# Nanobody design review: a DUF302 domain from Flavobacteriaceae

The target is a DUF302 domain-containing protein from Flavobacteriaceae, and the sequence used here may be only one domain of it. The binder is a nanobody of 114 residues. Both chains are numbered sequentially from their first residue, so binder positions may not match standard antibody numbering.

Target sequence: MKLTVEEKIFNKSFSETFDTIKSRIVNNGFLLLHVIDTKQIVSKHNIEISPLKQLLFFQPKYISQIMLENHLAINDIPLKIVVKYLEDNVTSVSYQNPAKNLLDYNLGNQIGEELMECIDTILKF

Starting binder sequence: QVQLVETGGGLVQPGGSLRLSCTASGFTFSNAYMTWYRQAPGKQRELVAVISNGIGVENYTDSVRGRFTISRDNTKNMVYLQMNSLKPEDTAVYYCNVVGYKSWGQGTQVTVSS

In silico complex, binder last:
Amino acid sequence: MKLTVEEKIFNKSFSETFDTIKSRIVNNGFLLLHVIDTKQIVSKHNIEISPLKQLLFFQPKYISQIMLENHLAINDIPLKIVVKYLEDNVTSVSYQNPAKNLLDYNLGNQIGEELMECIDTILKF
Amino acid sequence: QVQLVETGGGLVQPGGSLRLSCTASGFTFSNAYMTWYRQAPGKQRELVAVISNGIGVENYTDSVRGRFTISRDNTKNMVYLQMNSLKPEDTAVYYCNVVGYKSWGQGTQVTVSS
Repeated sequence: MKLTVEEKIFNKSFSETFDTIKSRIVNNGFLLLHVIDTKQIVSKHNIEISPLKQLLFFQPKYISQIMLENHLAINDIPLKIVVKYLEDNVTSVSYQNPAKNLLDYNLGNQIGEELMECIDTILKF
Repeated sequence: QVQLVETGGGLVQPGGSLRLSCTASGFTFSNAYMTWYRQAPGKQRELVAVISNGIGVENYTDSVRGRFTISRDNTKNMVYLQMNSLKPEDTAVYYCNVVGYKSWGQGTQVTVSS
């Protein structure tokens, strides 16, 4: 079991949950770097799954400190939120907790804690 | 083959409590997301609660939040619904299910009446 993965379940549709999170990422000052539509990708290979999208995002203001203190932390950047369909109005949202995930890079818990607070804010709806 | 057997329903007065149980077989229970739904006469089946696999995250429909608790026991392949502060509008047949499975068991009747 991965100790750093966290999950929330929303009583909302997949599309509504995804669109809200995407909008809230941008409205909270993050760059939305990429969206991976996993269902669409695997369907081109004749594999069908339920809807699954992954949002990659980051806040550039932290990059100078990361490069100075421990550039290897870039392996756990950007942040990722995974949105997964469960049922018509039941949606799973999961992510790596950056307060835990970045701890071993000796950046201190300030960057990881600040990023986790941002994720909490993005997902509070 | 997925099999789901609901038990624990009954007649109870308003403000009372019941605990529903669901025995599950035919799939890897510990990997499954489990639900409770209910259906009152003449109404569509509605979600009551959902519980994730092994990390225990839960959600509830608004009308039962704070009164009902979903839980699971992976060693017994069971899911539960503790229903407190029952109201007449909770009267329904209650069904457990696994997320993504489209067939339903017989359910268990809960009747809340004076």

The site centers on two stretches of the target. One runs through Glu7, Lys8 and Ile9, the other through Leu86, Glu87 and Val90, so greasy side chains sit beside charged ones. In the starting model, the binder's Tyr33 (CDR1) hydrogen-bonds to Glu7 and packs against Glu7, Ile9 and Leu86. From CDR2, Val50 packs on Ile9 and Val90, Val57 lies against Glu7, Lys8 and Ile9, and the side chain of Asn59 hydrogen-bonds to the backbone of Ile9. In CDR3, Val99 covers Leu86 and Glu87, while the backbone of Gly100 hydrogen-bonds to Glu87. Framework residues Tyr37 and Leu47 add contacts to Glu87 and Val90.

Every structure and every binding outcome below comes from computer modelling, and nothing has been measured in the lab. Each candidate is compared with the baseline, meaning the best design up to that point.

1. The first candidate carries V50R + S52E, both in CDR2. In the baseline, Val50 packs on the target's Ile9 and Val90, and Ser52 only grazes Glu7 and Ile9. The pair is predicted to be strongly harmful, and the baseline stays. The model no longer settles on a trustworthy placement, so there are no new contacts to read. Both replacements are larger and charged, which probably suits this close-packed area badly, but the two changes are not separated.

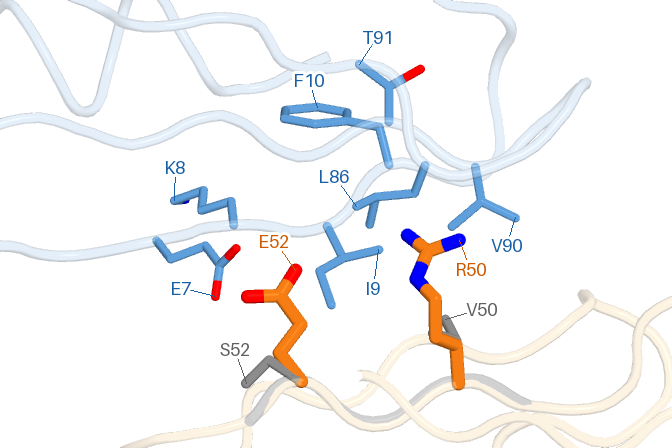
V50R + S52E laid onto the earlier design's pose, with the old side chains in gray, the new ones in orange and target residues including Glu7, Ile9 and Val90 in blue. Dashes in these pictures mark polar contacts in a single prediction; the text counts only contacts that most of the models share.

2. The next candidate tests S52L alone. Ser52 is a small polar residue lightly touching the target's Glu7 and Ile9. This single change is predicted to be strongly harmful, so the baseline is kept. Again the binder's placement is uncertain. Leucine is uncharged, so charge cannot be the whole problem at position 52; its greater size is a likely reason.

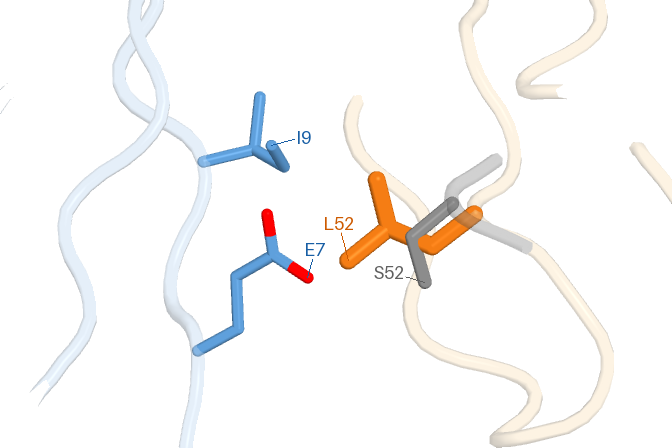
S52L beside the target's Glu7 and Ile9.

3. This candidate combines N59D + G100V. Asn59 uses its side chain to hydrogen-bond to the backbone of the target's Ile9 and also packs there, while Gly100 reaches Glu87 through its own backbone. Together the changes are predicted to be strongly harmful, and the baseline is unchanged. No reliable pose remains. The new negative charge at 59 and the added side chain at 100 are both plausible causes, and this test cannot say which matters more.

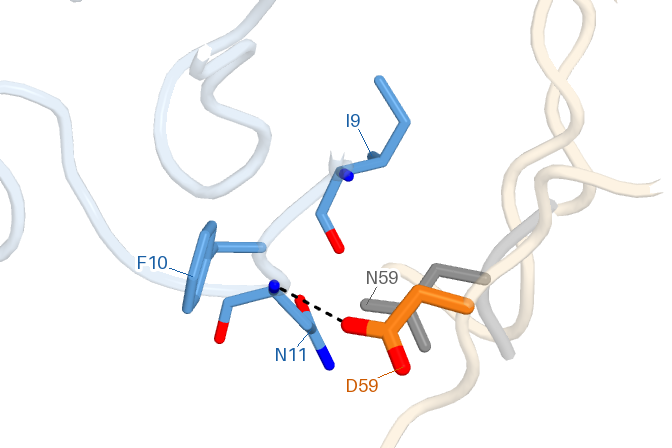
N59D near the target's Ile9, Phe10 and Asn11.

4. Here G54F + N59L are introduced in CDR2. Gly54 has no steady contact with the target, and Asn59 has the Ile9 contacts just described. The pair is predicted to be helpful and becomes the new baseline. Leu59 gives up the asparagine's hydrogen bond but packs on the target's Ile9, Phe10 and Asn11, while Phe54 only brushes Leu3. Elsewhere, Ser52 gains a hydrogen bond to Glu7, and Val50 keeps Val90 but loses its packing on Ile9. Greasy contact at 59 may explain part of the gain, though the share owed to each change is unknown.

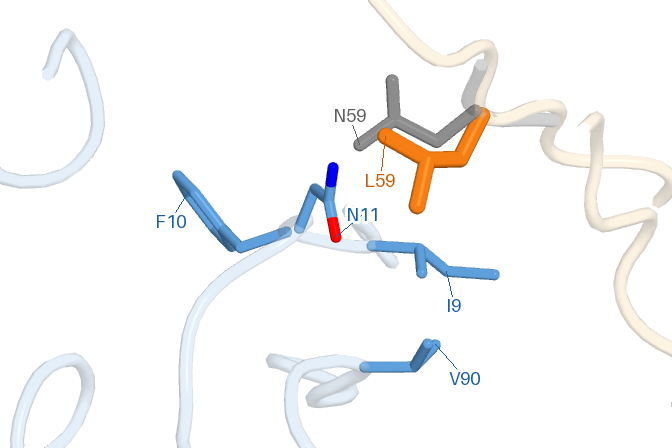
N59L against the target's Ile9, Phe10, Asn11 and Val90.

5. The candidate is V57R + L59M. Val57 packs on the target's Glu7, Lys8 and Ile9, and Leu59 on Ile9, Phe10 and Asn11. The pair is predicted to be harmless but no improvement, so it is not carried forward. Arg57 still packs on Glu7 and Ile9 and adds a hydrogen bond from its side chain to the backbone of Glu7. Met59 holds Ile9 and Asn11, trading Phe10 for Val90. Methionine is also apolar, which may be why position 59 accepts it.

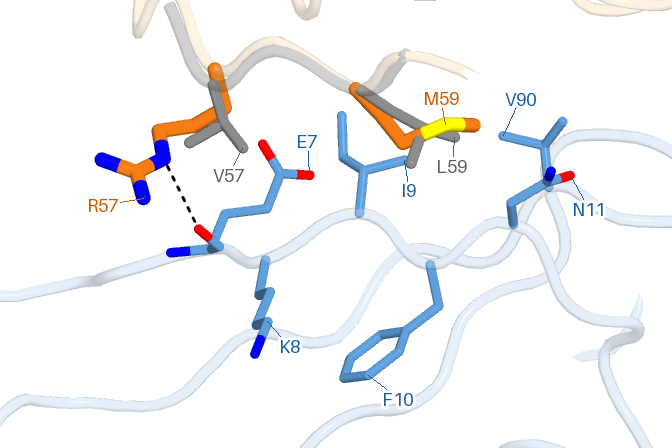
V57R + L59M with the target's Glu7, Lys8, Ile9 and Val90 among the residues drawn.

6. Now I55P + V57T are tried. Ile55 packs on the target's Leu3, while Val57 has the contacts given above. Predicted binding is about level with the baseline: a harmless pair, not adopted. Pro55 has no steady contact, and Thr57 keeps Glu7 and Ile9 but not Lys8. The Leu3 contact therefore seems to contribute little in this setting, unless a small loss at one position is hidden by a gain at the other.

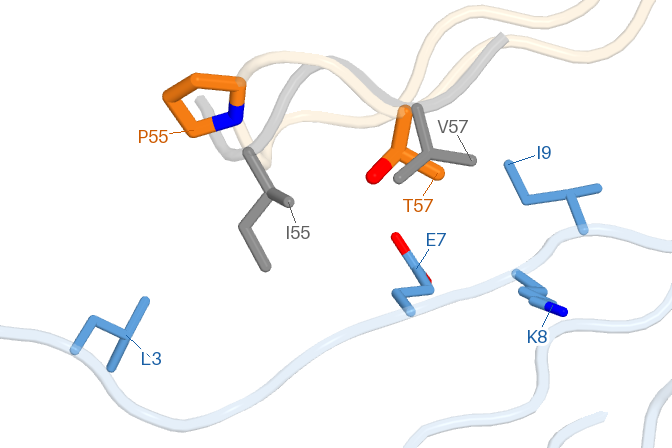
I55P + V57T with the target's Leu3, Glu7, Lys8 and Ile9.

7. This candidate makes I55L + V99A, pairing a change of shape in CDR2 with a trim in CDR3. Ile55 rests on the target's Leu3, and Val99 packs on Leu86 and Glu87. The combination is predicted to be helpful, and it becomes the baseline. Leu55 now packs on Val5 and Glu6, whereas the smaller Ala99 makes only faint contact with Leu86 and Glu87. Leu59 also loses Phe10. The new contacts at 55 are a reasonable candidate for the gain, but the effect of V99A is not isolated.

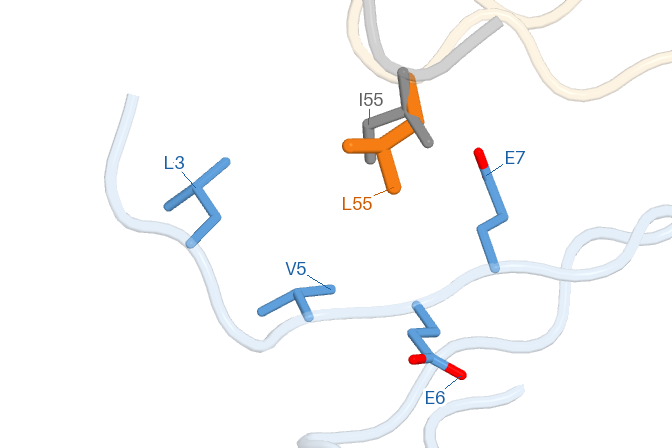
I55L near the target's Leu3, Val5, Glu6 and Glu7.

8. V50N is tested by itself. In the current baseline, Val50 packs on the target's Val90. The change is predicted to be strongly harmful, and the baseline stands. The model finds no dependable arrangement. Asparagine is close to valine in size but polar, so a poor match to the greasy Val90 is the likely reason.

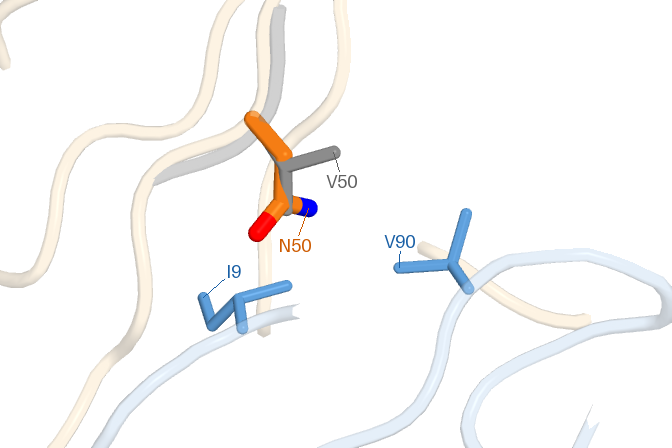
V50N laid onto the earlier design's pose, beside the target's Ile9 and Val90.

9. The same position is then emptied with V50G, removing the side chain that packs on the target's Val90. This too is predicted to be strongly harmful, leaving the baseline as it was. Gly50 makes no steady contact. Ala99 gains packing on Glu87, but the backbone hydrogen bond from Gly100 to Glu87 disappears. The missing apolar side chain probably matters.

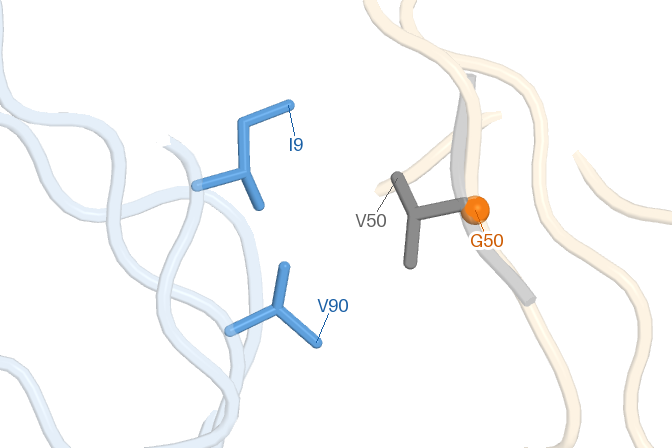
V50G beside the target's Ile9 and Val90.

10. The candidate is V57M + G100Q. Val57 packs on the target's Glu7 and Ile9, and Gly100 offers its backbone to Glu87. The pair is predicted to be strongly harmful, so neither change is kept. Yet Met57 has the same contacts as valine, and Gln100 retains the backbone hydrogen bond while packing on Tyr85 and Leu86. Leu59 regains Phe10, but Leu55 loses both Val5 and Glu6. Crowding from the added side chain at 100 is one possible cause, not a proven one.

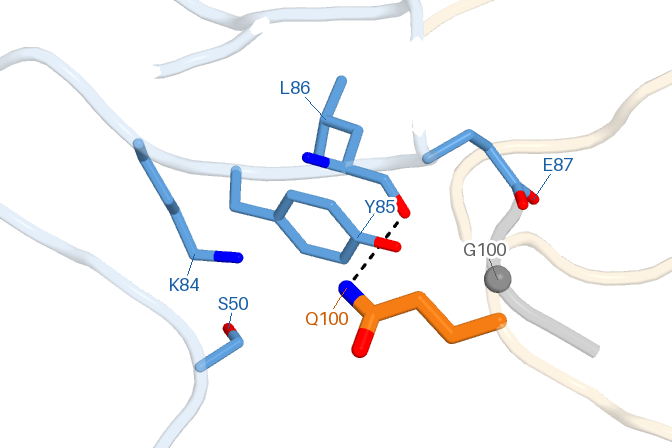
G100Q with the target's Lys84, Tyr85, Leu86 and Glu87 among the residues drawn.

11. L59R replaces an apolar side chain that packs on the target's Ile9 and Asn11. The change is predicted to be harmful, by a clear but not extreme margin, and the baseline remains. Arg59 still packs on both residues and its side chain hydrogen-bonds to the backbone of Ile9; Tyr60 adds a backbone hydrogen bond to Asn11. The contact list alone does not explain the loss. A charge placed against greasy Ile9 may cost more than the extra bonds return.

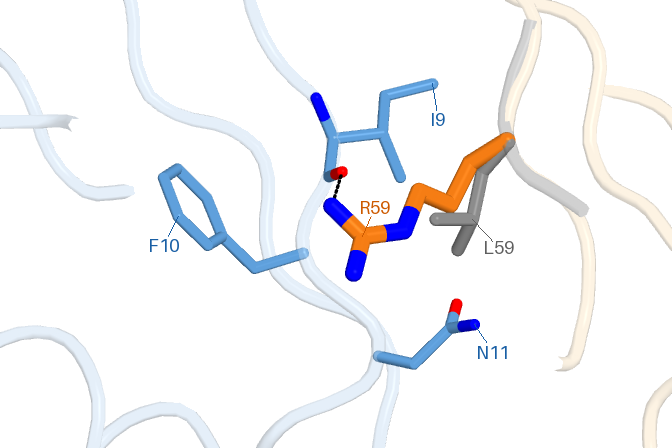
L59R near the target's Ile9, Phe10 and Asn11.

12. Y33Q alters CDR1 alone. Tyr33 hydrogen-bonds to the target's Glu7 and packs on Glu7, Ile9 and Leu86. Its replacement is predicted to be strongly harmful, and the baseline does not move. The binder loses its confident placement. Glutamine is polar but has no aromatic ring, so the lost ring surface is a likely reason.

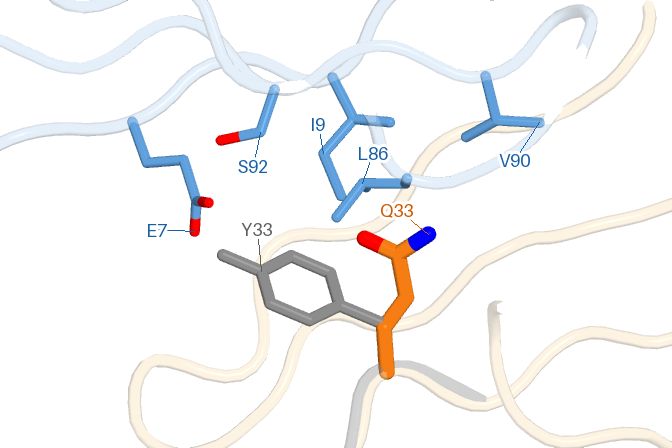
Y33Q laid onto the earlier design's pose, with the target's Glu7, Ile9, Leu86 and Ser92 among the residues drawn.

13. In L55G + L59N, Leu55 gives up a side chain that packs on the target's Val5 and Glu6, while position 59 returns to the asparagine of the starting design. The pair is predicted to be strongly harmful and is dropped. Asn59 recovers its side-chain hydrogen bond to the backbone of Ile9 and still packs on Ile9 and Asn11. Val57 gains Lys8, and Tyr60 gains a backbone hydrogen bond to Asn11. Against that, Gly55 touches nothing steadily and Ser52 loses Glu7. The reduced apolar surface may be to blame, shared between the positions in unknown proportion.

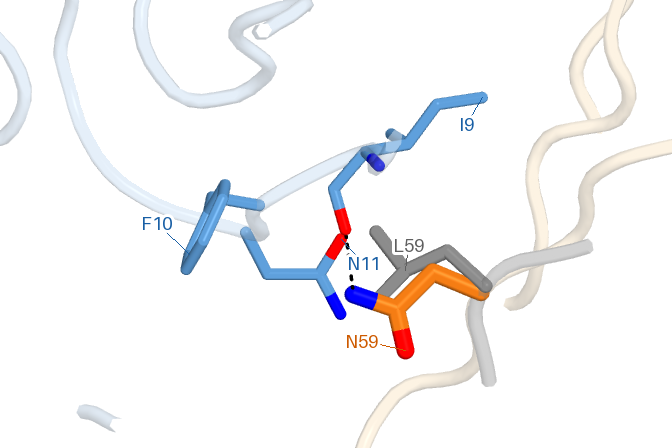
L59N near the target's Ile9, Phe10 and Asn11.

14. Y33L + L59I affects the tyrosine that engages the target's Glu7, Ile9 and Leu86 and the leucine that packs on Ile9 and Asn11. Predicted binding falls sharply, making this a strongly harmful pair, and the baseline holds. No trustworthy pose is left. Leucine is apolar but lacks tyrosine's ring and hydroxyl, a plausible reason, although L59I may contribute.

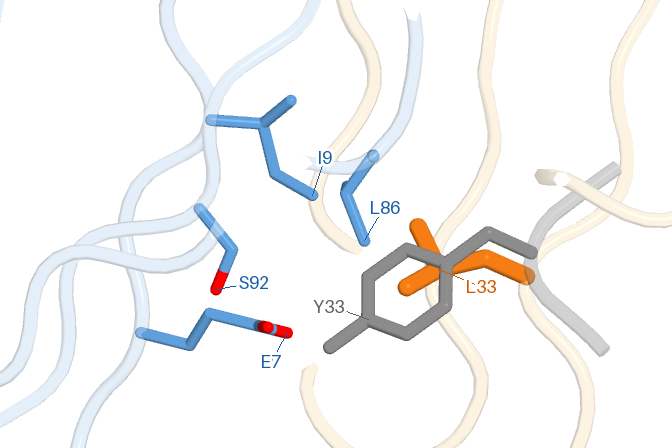
Y33L with the target's Glu7, Ile9, Leu86 and Ser92.

15. The candidate is S52R + L55N. Ser52 hydrogen-bonds to the target's Glu7, and Leu55 packs on Val5 and Glu6. The two changes together are predicted to be strongly harmful and are not adopted. The placement is again unreliable, even though arginine's positive charge might have been expected to suit Glu7. Its bulk at 52, or the polar asparagine at 55, could be responsible.

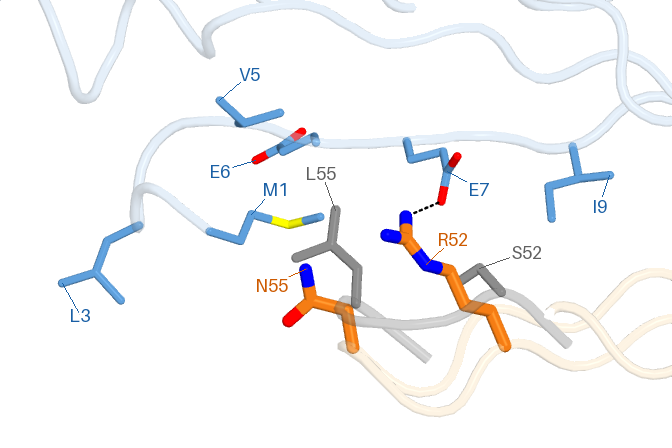
S52R + L55N with the target's Met1, Val5, Glu6 and Glu7 among the residues drawn.

16. N53P changes a CDR2 residue that has no steady contact with the target. It is predicted to be strongly helpful, and the design becomes the baseline. Pro53 makes no steady contact either; instead, Tyr33 adds packing on the target's Ser92 and Ala99 now packs on Leu86. The benefit is therefore indirect. Proline restricts the backbone, so it may steady the loop, but the contacts cannot confirm that.

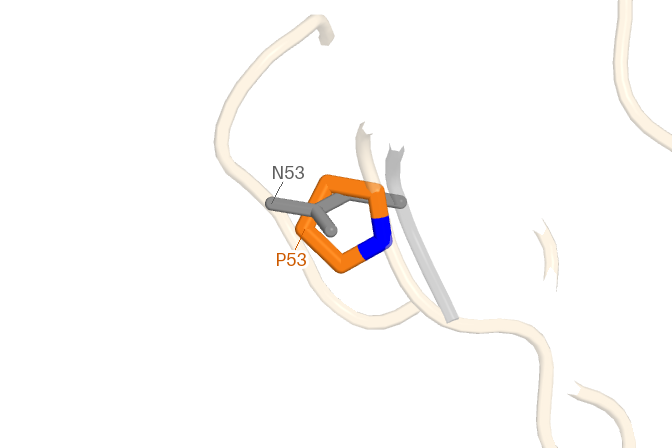
N53P in CDR2, where no target residue lies close enough to be drawn.

17. S52Y + L55N is built on that design, in which Ser52 hydrogen-bonds to the target's Glu7 and Leu55 packs on Met1, Val5 and Glu6. The pair is predicted to be strongly harmful, and the baseline is retained. The model gives no dependable pose. Tyrosine is much larger than serine, and asparagine is a polar stand-in for leucine; either could be the cause.

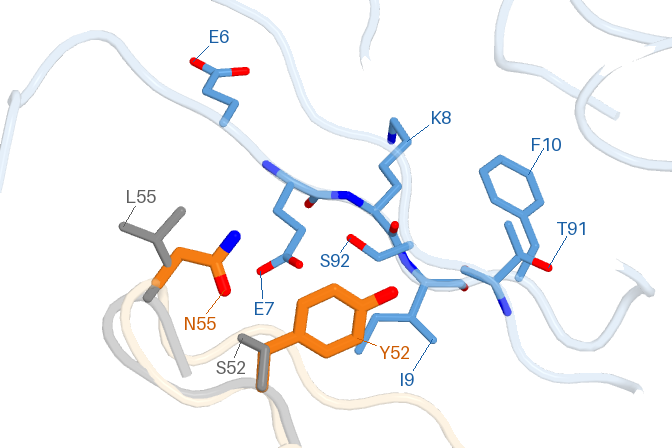
S52Y + L55N laid onto the earlier design's pose, with the target's Glu6, Glu7, Lys8 and Ile9 among the residues drawn.

The best design overall is candidate 16. It differs from the start by N53P + G54F + I55L + N59L + V99A, and its predicted binding is far better than the starting design's. In its modelled interface, Tyr33 hydrogen-bonds to the target's Glu7 and Ser92, Val50 packs on both Ile9 and Val90, and Phe54 packs on Met1.

Final binder sequence: QVQLVETGGGLVQPGGSLRLSCTASGFTFSNAYMTWYRQAPGKQRELVAVISPFLGVELYTDSVRGRFTISRDNTKNMVYLQMNSLKPEDTAVYYCNVAGYKSWGQGTQVTVSS

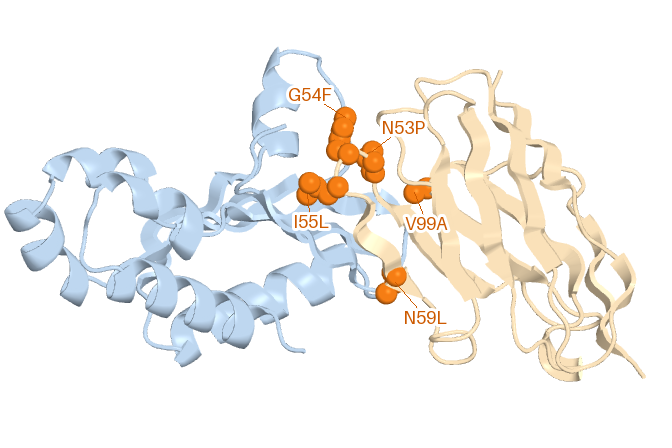
The whole final complex, with the target in pale blue, the binder in pale orange and the side chains that differ from the start as orange spheres.

What this target wants, as far as the predictions go, is an apolar CDR2 surface framed by a few polar contacts. They favor keeping Tyr33, whose ring and hydroxyl serve Ile9, Leu86, Glu7 and Ser92 together. At position 50 they favor valine: polar asparagine and bare glycine both fail alone. Position 52 favors small serine near Glu7, since every larger replacement tried does badly, though only leucine was tested alone.

At 59, an uncharged apolar side chain looks best against Ile9. Leucine arrives in a helpful pair, methionine in a neutral one, and arginine alone is harmful. Leucine at 55 is favored for reaching Val5 and Glu6, with less certainty because every change there came with another. Position 57 seems tolerant of arginine and threonine, while methionine was seen only in a harmful pair. Gly100 is best left alone, with the same caution about paired changes, and the separate values of Phe54 and Ala99 remain open. Pro53 is a reminder that a residue can matter without touching the target. The predictions advise against bulk at 52, polarity at 50 and charge at 59, and they show that an added hydrogen bond does not always repay lost apolar fit.